# Mutating an antibody against pyridoxamine 5'-phosphate oxidase

The starting design is an antibody Fv modelled against pyridoxamine 5'-phosphate oxidase from Actinomycetes. Nothing here is measured in a lab: the structures are computed, and so is every verdict on binding.

Target sequence: MASLPDNVKTIVDGKNFATIATINADGSPQTSVVWIGRDGDDLLVSTVKGRLKDRNLRRDPRVSVTVVDHENPYNYFEARGTVTFTEKGGSELINTLSHKYTGGDYTGDEGTDNVRVIVRITPEKLTGYAL

Starting Fv, numbered sequentially along each chain: VH: EVQLVQSGGDLVQPGGSLRLSCAVSGFTYSSPYMTWVRQAPGRGLEWVSLIISSSLIFYADSVKGRFTISRDNSKNTLYLQMNSLRVEDTAVYYCARDFVSRNGQEMPLYWGQGTLVTVSS VL: DIQMTQSPSALSASVGDRVTITCQASQDVSDKLNWYQQKPGKAPKLLIYDADNLHTGVPSRFSGGGSGTDFTFTISSLQPEDIATYYCHQSYSSRDTFGQGTKVELK

The predicted pose of the binder on its target:
């Protein structure tokens, strides 16, 4: 429900790594580093069906994402919100993110049975100095 | 209630252009999946295009290179720009919003009323 | 693209009859097969999603089954309001496809 300020969009659109926080079954936090993309005011993250963050978010869709501008670490934001999942478009998303971050096609799933999943994050609250 | 209201249908000559609109109400615009489907007179349903995000857009081979799907978030409106129209593009065009579940299900669920596009000389 | 072939293309049946329509995909679509009903001049209406799940508000006389490449759609007891054209639809691929449709008419 929150709109992303232009500076936040710039941070997301850059080659900055995101930290995504999810909730484990026992209520403890779990974080991981991910590539991140955007569709308007929504944030997009790729994962594989069955990985821990996928399982956590399916059980409890509350999420927090922090992105720090690697050129100026004080230029950062946190978005809190909830997620939806889709498998359709999942392999295309990871490939799009690969081009953004590495300049080439994504090959990390070759020879696997991985099912790529789009995690769409709808921000509800924003914090951080990038605001 | 979710509503999709279509406009922009017309009679055009082969080689012409037309832009269809689909105004969406009753939910937040951040819904990710929007679809165009067409139906020629007396014929079945034909999928035309899907937009998942501004960078994840898919087209049927029959329209690729001629049709462009787009969204305007500020107006909650889906568009289909149709160029180089052919007689075989004559159809009722439907827009739809896909149902997207937390379990990864997605398929067209909420449909517009349809708009007729006629391409004839 | 994944081709969806429905059988039969048309059928005539009496009120109360059991009606069965089949749909064959040209490749494995898992359970990502949906069924739509369309009446003349109206937009399609979702009946069954993911092969065998009844959409909210759809009467229980409608059912679906199958997986992979071979799917069925059944109306257990045809009612007059069920006269329509029925389409299968695969949502497995980012390039969706529909079957050619099955027109159901009263005898």
């Amino acid at each position: 429900m929150a709109s992303l300020p232009d500076n936040v969009k710039t941070i997301v659109d850059g080659k900055n790594f995101a930290t995504i926080a999810t909730i484990n079954a026992d209520g403890s936090p779990q974080t991981s580093v991910v590539w991140i993309g955007r569709d308007g005011d929504d944030l997009l993250v790729s994962t594989v069906k069955g990985r821990l963050k996928d399982r956590n978010l399916r059980r409890d869709p509350r999420v927090s994402v922090t992105v720090v501008d690697h050129e100026n670490p004080y230029n950062y934001f946190e978005a809190r919100g909830t997620v939806t999942f889709t498998e359709k478009g999942g392999s295309e998303l990871i490939n799009t993110l690969s081009h953004k971050y590495t300049g080439g096609d994504y090959t990390g799933d070759e020879g696997t049975d991985n099912v790529r999943v789009i995690v769409r994050i709808t921000p509800e609250k924003l914090t951080g100095y990038a605001l | 209630e979710v509503q999709l209201v279509q406009s922009g249908g017309d009679l055009v000559q082969p080689g012409g252009s037309l832009r269809l609109s689909c105004a969406v109400s009753g939910f937040t615009y951040s819904s990710p999946y929007m679809t165009w489907v067409r139906q020629a007179p007396g014929r079945g349903l034909e999928w035309v295009s899907l937009i998942i995000s501004s960078s994840l857009i898919f087209y049927a081979d029959s329209v690729k290179g001629r049709f462009t799907i787009s969204r305007d978030n500020s107006k909650n409106t889906l568009y289909l720009q149709m160029n180089s129209l052919r007689v075989e593009d004559t159809a009722v065009y439907y827009c739809a919003r896909d149902f997207v579940s937390r379990n990864g299900q997605e398929m067209p669920l909420y449909w517009g009323q349809g708009t007729l596009v006629t391409v004839s000389s | 693209d994944i081709q969806m072939t429905q059988s039969p293309s048309a059928l005539s049946a009496s009120v109360g009859d059991r009606v069965t329509i089949t749909c064959q995909a040209s490749q494995d679509v898992s359970d990502k097969l949906n069924w739509y009903q369309q009446k003349p001049g109206k937009a399609p209406k979702l009946l069954i999603y993911d092969a065998d799940n009844l959409h909210t508000g759809v009467p229980s006389r409608f059912s679906g089954g199958g997986s992979g490449t071979d799917f069925t759609f059944t109306i257990s007891s045809l009612q007059p309001e069920d006269i329509a054209t029925y389409y299968c639809h695969q949502s497995y691929s980012s390039r969706d496809t529909f079957g050619q449709g099955t027109k159901v008419e009263l005898k």

The antibody sits over a target loop bearing K88. Heavy-chain L50 and I52 lie against that lysine, while heavy-chain E106 and light-chain D96 form salt bridges with it. On the neighbouring strands, heavy-chain Y33 hydrogen-bonds to the target's T86, and heavy-chain S53, S54 and R71 meet its D39. Heavy-chain L56 and F58 rest on the target helix carrying E92.

Each mutant is built from, and compared with, the current lead, the best design so far.

## The heavy-chain loops and the target's strands

Is there any binding benefit from heavy-chain S53G, F58W and G104R? None: they are a major predicted liability. S53 and F58 lie against the target's D39 and E92 in the lead, but the mutant cannot be placed reliably. Lost packing or added bulk could be responsible.

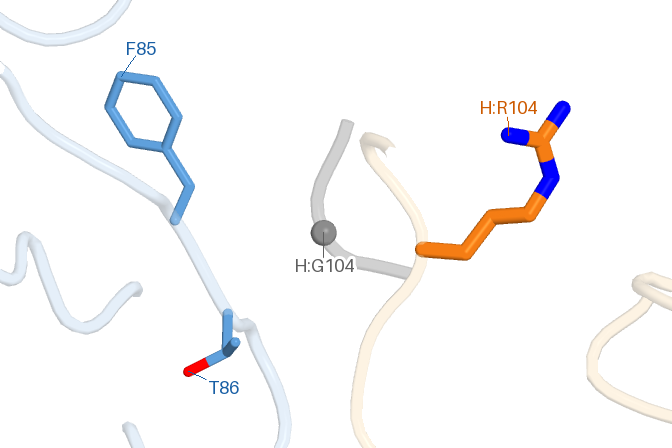
Heavy-chain G104R, overlaid on the lead's pose near target F85 and T86, with the old side chain gray, the new one orange and target residues blue. Here and below, any dashes link polar atoms that lie close in one sampled model; some don't hold up in repeat predictions, and the text doesn't count them.

What happens to affinity with heavy-chain S101Q? Predicted affinity rises, and this becomes the current lead. Serine only grazes the target's F85, while the longer glutamine also brushes T84. Heavy-chain V100 settles against T84, although heavy-chain E106 loses its salt bridge. The gain may come from a subtle reseating of CDR-H3.

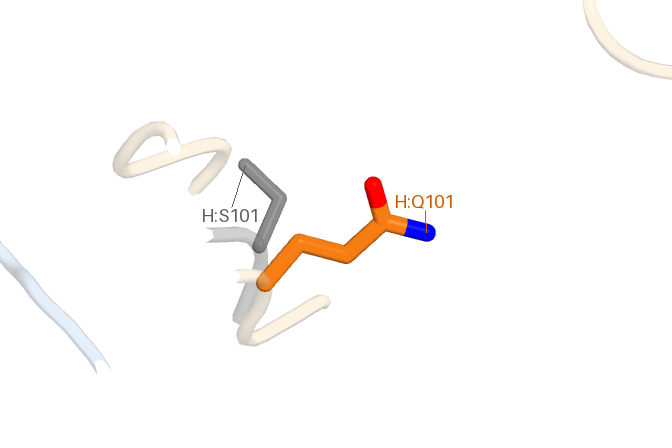
Heavy-chain S101Q, with no target residue close enough to be drawn.

Do heavy-chain S30R, M34S and G104D make a better, worse or equivalent binder? About equivalent in the model, so the lead stays. R30 turns a faint contact into a salt bridge with the target's D42, and position 34 remains off the interface. D104 pairs with target K49 and R58 but approaches the like-charged E87, so attraction and repulsion may cancel.

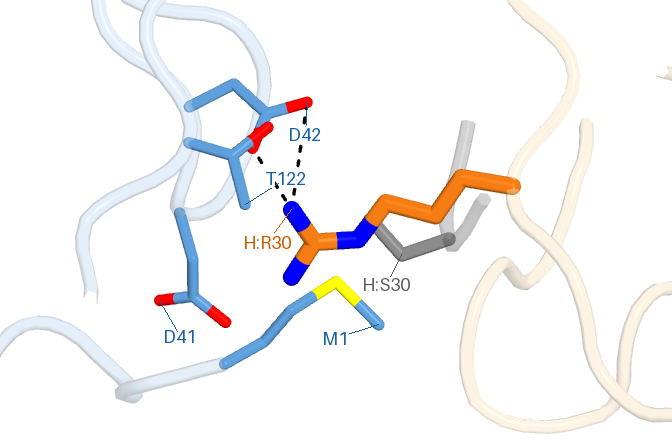
Heavy-chain S30R near target M1, D41, D42 and T122, with the old binder overlaid on the new pose.

Are heavy-chain S30N, Y33F and E106P likely to hurt the interaction? Yes, the model says badly, and it finds no dependable pose. Phenylalanine lacks the hydroxyl for bonding to the target's T86, and proline cannot donate a backbone hydrogen bond where E106 meets K88. Either could matter, and S30N is not separately tested.

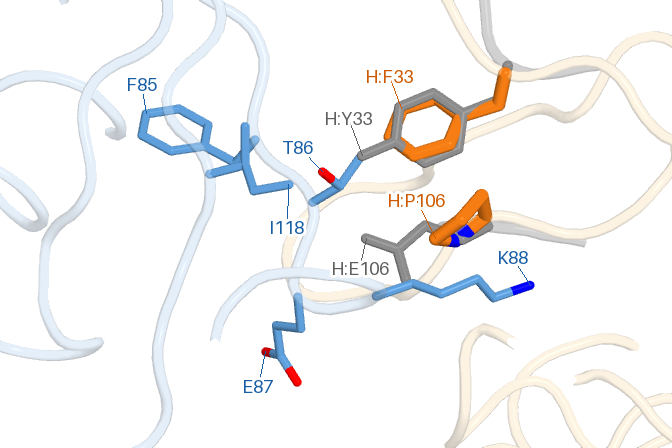
Heavy-chain E106P and Y33F, overlaid on the lead's pose near target T86, E87 and K88.

## CDR-H2, between D39 and K88

How do heavy-chain I52K, S54Y and D98W affect the favourability of binding? It falls steeply in the prediction, leaving no trustworthy complex. In the lead, I52 lies against the target's K88, D98 pairs with its charge, and S54 bonds through its backbone to target D39. Adding a positive charge near K88 while removing a negative one plausibly makes the site inhospitable.

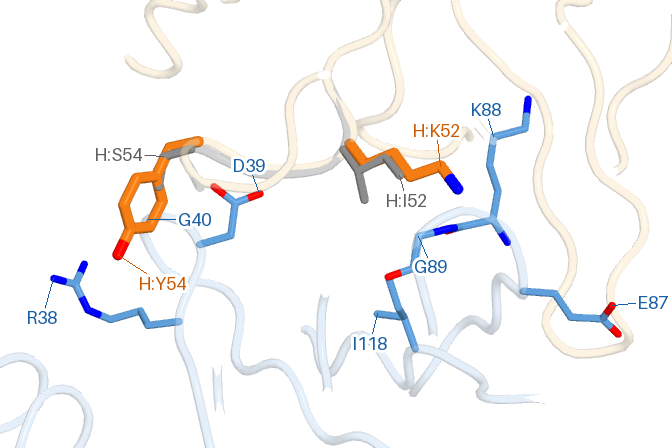
Heavy-chain I52K and S54Y, overlaid on the lead's pose near target D39 and K88.

What is the expected outcome of heavy-chain S53D and S54V with light-chain S93T? Probably much weaker binding, with no settled pose. Both heavy-chain serines meet the target's D39, whereas light-chain S93 only skims K88. An aspartate facing another aspartate suggests repulsion, though the three mutations are not separated.

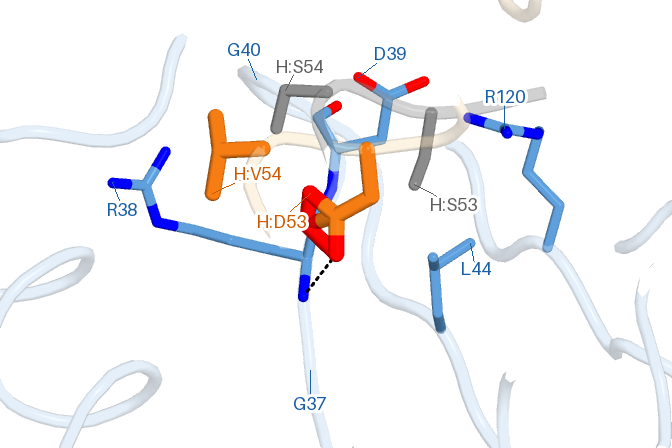
Heavy-chain S53D and S54V near target D39, L44 and R120.

Does binding benefit from heavy-chain L50K, S53N and N103S? No, the predicted loss is large and the placement uncertain. Lysine replaces a leucine that lies against the target's K88, probably bringing like charges together. The mutations at S53, beside target D39, and N103, at the fringe near R58, may contribute.

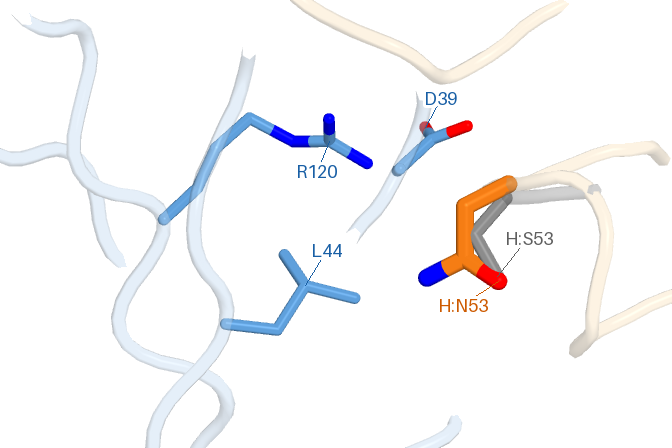
Heavy-chain S53N, overlaid on the lead's pose near target D39, L44 and R120.

Where does affinity go with heavy-chain L50Y, I52T and Q101S? Predicted affinity drops sharply, with no reliable pose. The mutant undoes the earlier gain at 101 and replaces both aliphatic side chains against the target's K88. That lysine's hydrocarbon stem may be poorly served by a bulky ring and a small polar group.

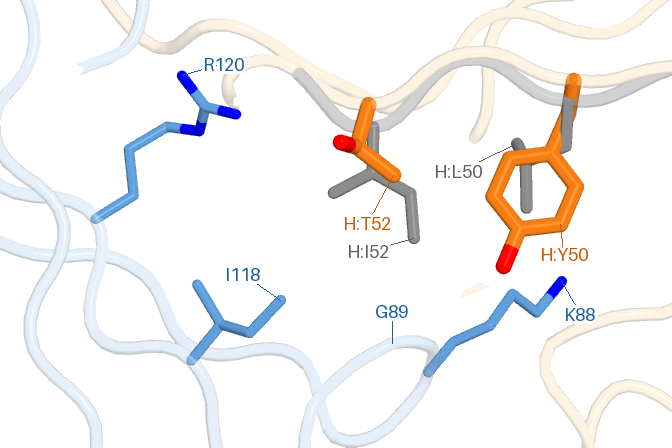
Heavy-chain I52T and L50Y, overlaid on the lead's pose near target K88, G89, I118 and R120.

## The E92 helix and the K88 loop

Is the antibody better, worse or equivalent with heavy-chain S55R, L56T and E106V? Far worse by prediction, and the model cannot dock it convincingly. Threonine offers less nonpolar surface than L56 presents to the target's E92 and L93. Arginine adds bulk where S55 grazes T96, and valine gives up E106's side-chain bonds to the K88 loop. Their individual shares are unclear.

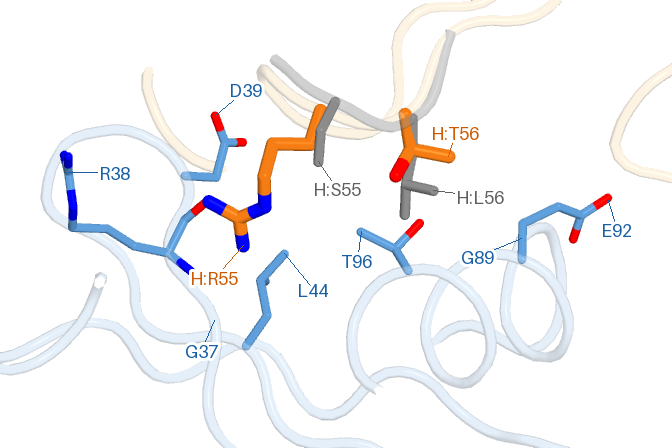
Heavy-chain L56T and S55R, overlaid on the lead's pose near target D39, E92 and T96.

Would heavy-chain Y29F, S53T and L56V harm the interaction? Yes, the model expects weaker binding. F29 loses tyrosine's light touch on the target's M1 and T84, and heavy-chain V100 leaves T84. Yet T53 and V56 keep their old partners and add target L44 and G89, respectively, so the contacts do not clearly explain the decline.

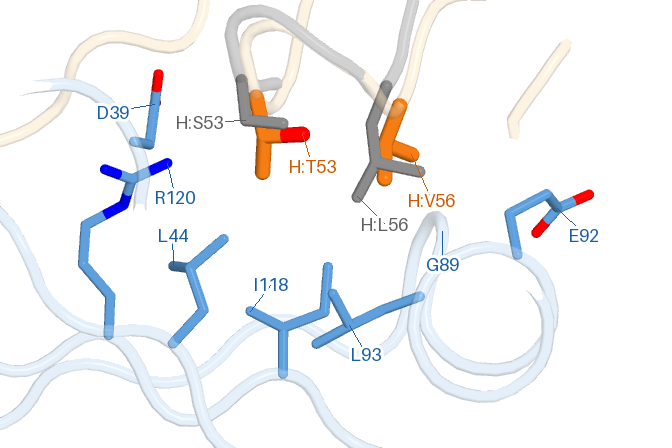
Heavy-chain L56V and S53T near target D39, L44, E92 and L93.

How does light-chain D96N change the favourability of binding? Computed favourability plunges, and no dependable pose remains. Asparagine is nearly the same size as aspartate but lacks the charge for a salt bridge with the target's K88. Because this mutation comes alone, it is strong evidence that the predicted interface needs that charge.

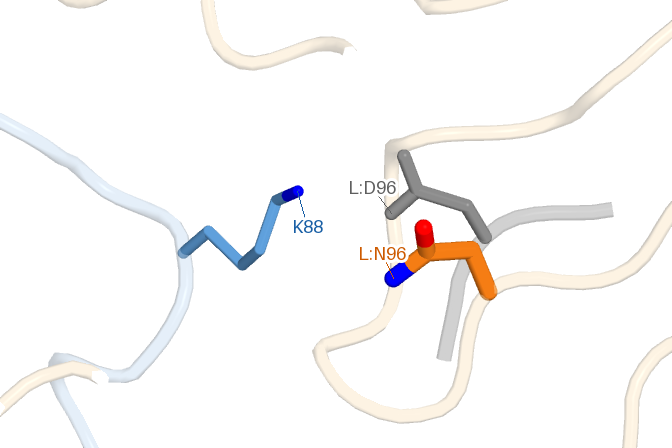
Light-chain D96N beside target K88.

What should we expect from heavy-chain E106V with light-chain S94N? Probably diminished binding. V106 still lies against the target's T86 and K88 and keeps its backbone bond, but loses glutamate's bonds to the loop backbone. N94 retains the bond to target G89 and adds contacts with K88 and E92, while heavy-chain V100 slips off T84. The added contacts apparently do not compensate.

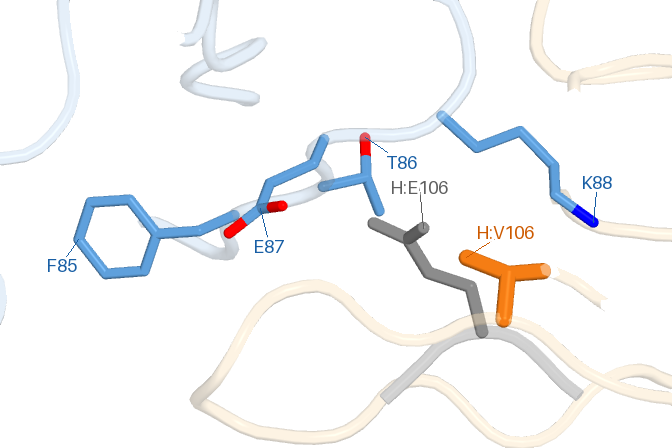
Heavy-chain E106V near target F85, T86, E87 and K88.

## Around T84, T86 and D39

Is anything gained from heavy-chain S30R, P32N and E106V? Yes, there is a predicted benefit, and this becomes the current lead. R30 shifts from serine's position near the target's M1 and D42 to graze R120 and T122. Position 32 makes no lasting contact before or after, and V106 keeps its packing without the hydrogen bonds.

Elsewhere, heavy-chain Y33 now lies against target K88 and bonds to its backbone, heavy-chain I52 leaves that lysine, and heavy-chain V100 moves from target T84 to T86. S30R and E106V have both appeared in rejected mutants, so their value may depend on context, perhaps a CDR-H1 reshaped without its proline.

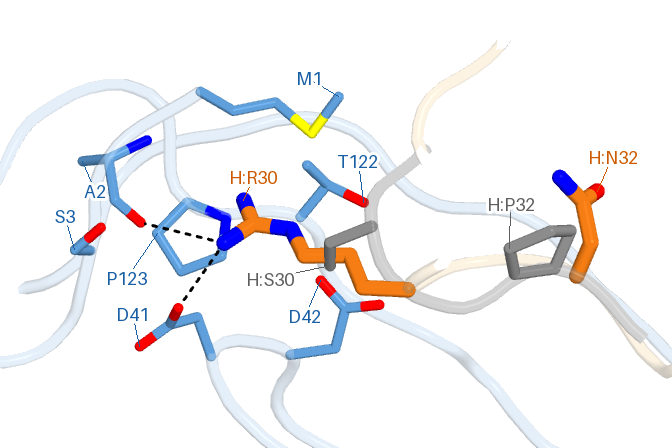
Heavy-chain S30R and P32N near target M1, D42 and T122.

What does heavy-chain V100L do to affinity? Predicted affinity falls. Valine rests on the target's T86, but leucine finds no stable partner, and heavy-chain Y33 loses its contacts with K88. The longer side chain seems to fit poorly and unsettle the surrounding interface.

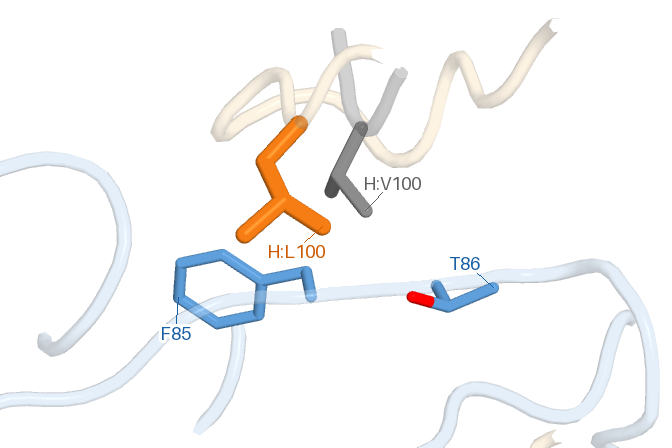
Heavy-chain V100L near target F85 and T86.

Do heavy-chain S53T and S54E with light-chain Y92K give a better, worse or equivalent binder? A better one in the model, and all three carry forward. T53 lies against the target's D39 as serine did, E54 trades a backbone bond to D39 for a glancing contact, and light-chain position 92 stays off the interface. These contacts do not account for the gain.

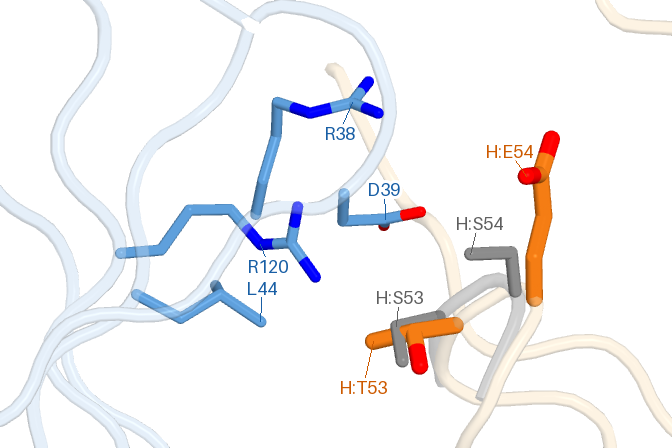
Heavy-chain S53T and S54E near target R38, D39, L44 and R120.

Are heavy-chain S31N and Q105H likely to weaken the interaction? No, they are predicted to help, and the mutant takes the lead. Neither original residue holds a steady contact. N31 now hydrogen-bonds to the target's T84 and R120, H105 brushes E87, and heavy-chain V106 gains a backbone bond to K88. Asparagine's amide, both donor and acceptor, suits this polar surface, although the pair shares the credit.

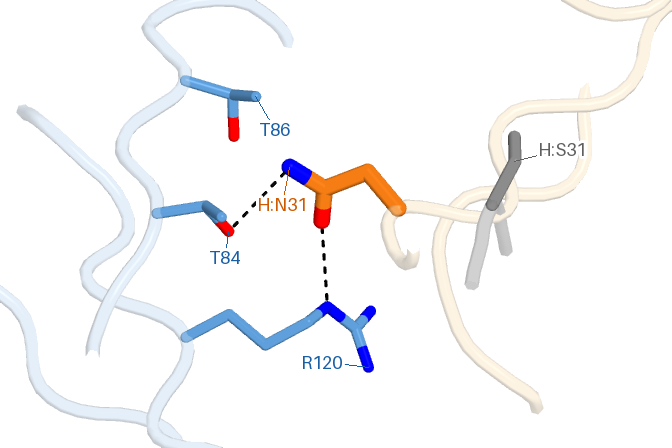
Heavy-chain S31N near target T84, T86 and R120.

## The complex as a whole

That last mutant is the best design, with a confidently modelled interface and predicted binding far better than the start. It carries heavy-chain S30R, S31N, P32N, S53T, S54E, S101Q, Q105H and E106V, plus light-chain Y92K.

Final sequence: VH: EVQLVQSGGDLVQPGGSLRLSCAVSGFTYRNNYMTWVRQAPGRGLEWVSLIITESLIFYADSVKGRFTISRDNSKNTLYLQMNSLRVEDTAVYYCARDFVQRNGHVMPLYWGQGTLVTVSS VL: DIQMTQSPSALSASVGDRVTITCQASQDVSDKLNWYQQKPGKAPKLLIYDADNLHTGVPSRFSGGGSGTDFTFTISSLQPEDIATYYCHQSKSSRDTFGQGTKVELK

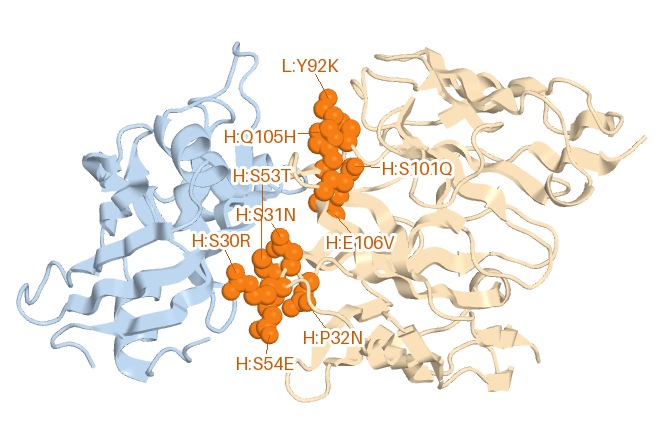
The final complex, with the target pale blue, the binder pale orange and side chains that differ from the start as orange spheres.

The predictions favor a binder that surrounds the target's K88 with both negative charge and nonpolar surface. Light-chain D96 supplies charge, while heavy-chain L50, Y33 and V106 supply packing. Beside it, target T86 suits the hydroxyl of heavy-chain Y33 and a compact valine at heavy-chain 100.

Along the strands, the model favors hydrogen-bonding side chains: in the final complex, heavy-chain N31 meets target T84 and R120, and heavy-chain R30 meets T82 and T122. Target D39 takes a small hydroxyl-bearing residue at heavy-chain 53 and a salt bridge from heavy-chain R71. Target E87 pairs with light-chain K32, and the E92 helix takes hydrophobic heavy-chain L56 and F58.

The clearest things to avoid are neutralizing light-chain D96 and lengthening heavy-chain V100. With less certainty, since they come from combined mutations, the predictions also disfavor lysine at heavy-chain 50 or 52, aspartate at 53, shorter side chains at 56 and proline at 106.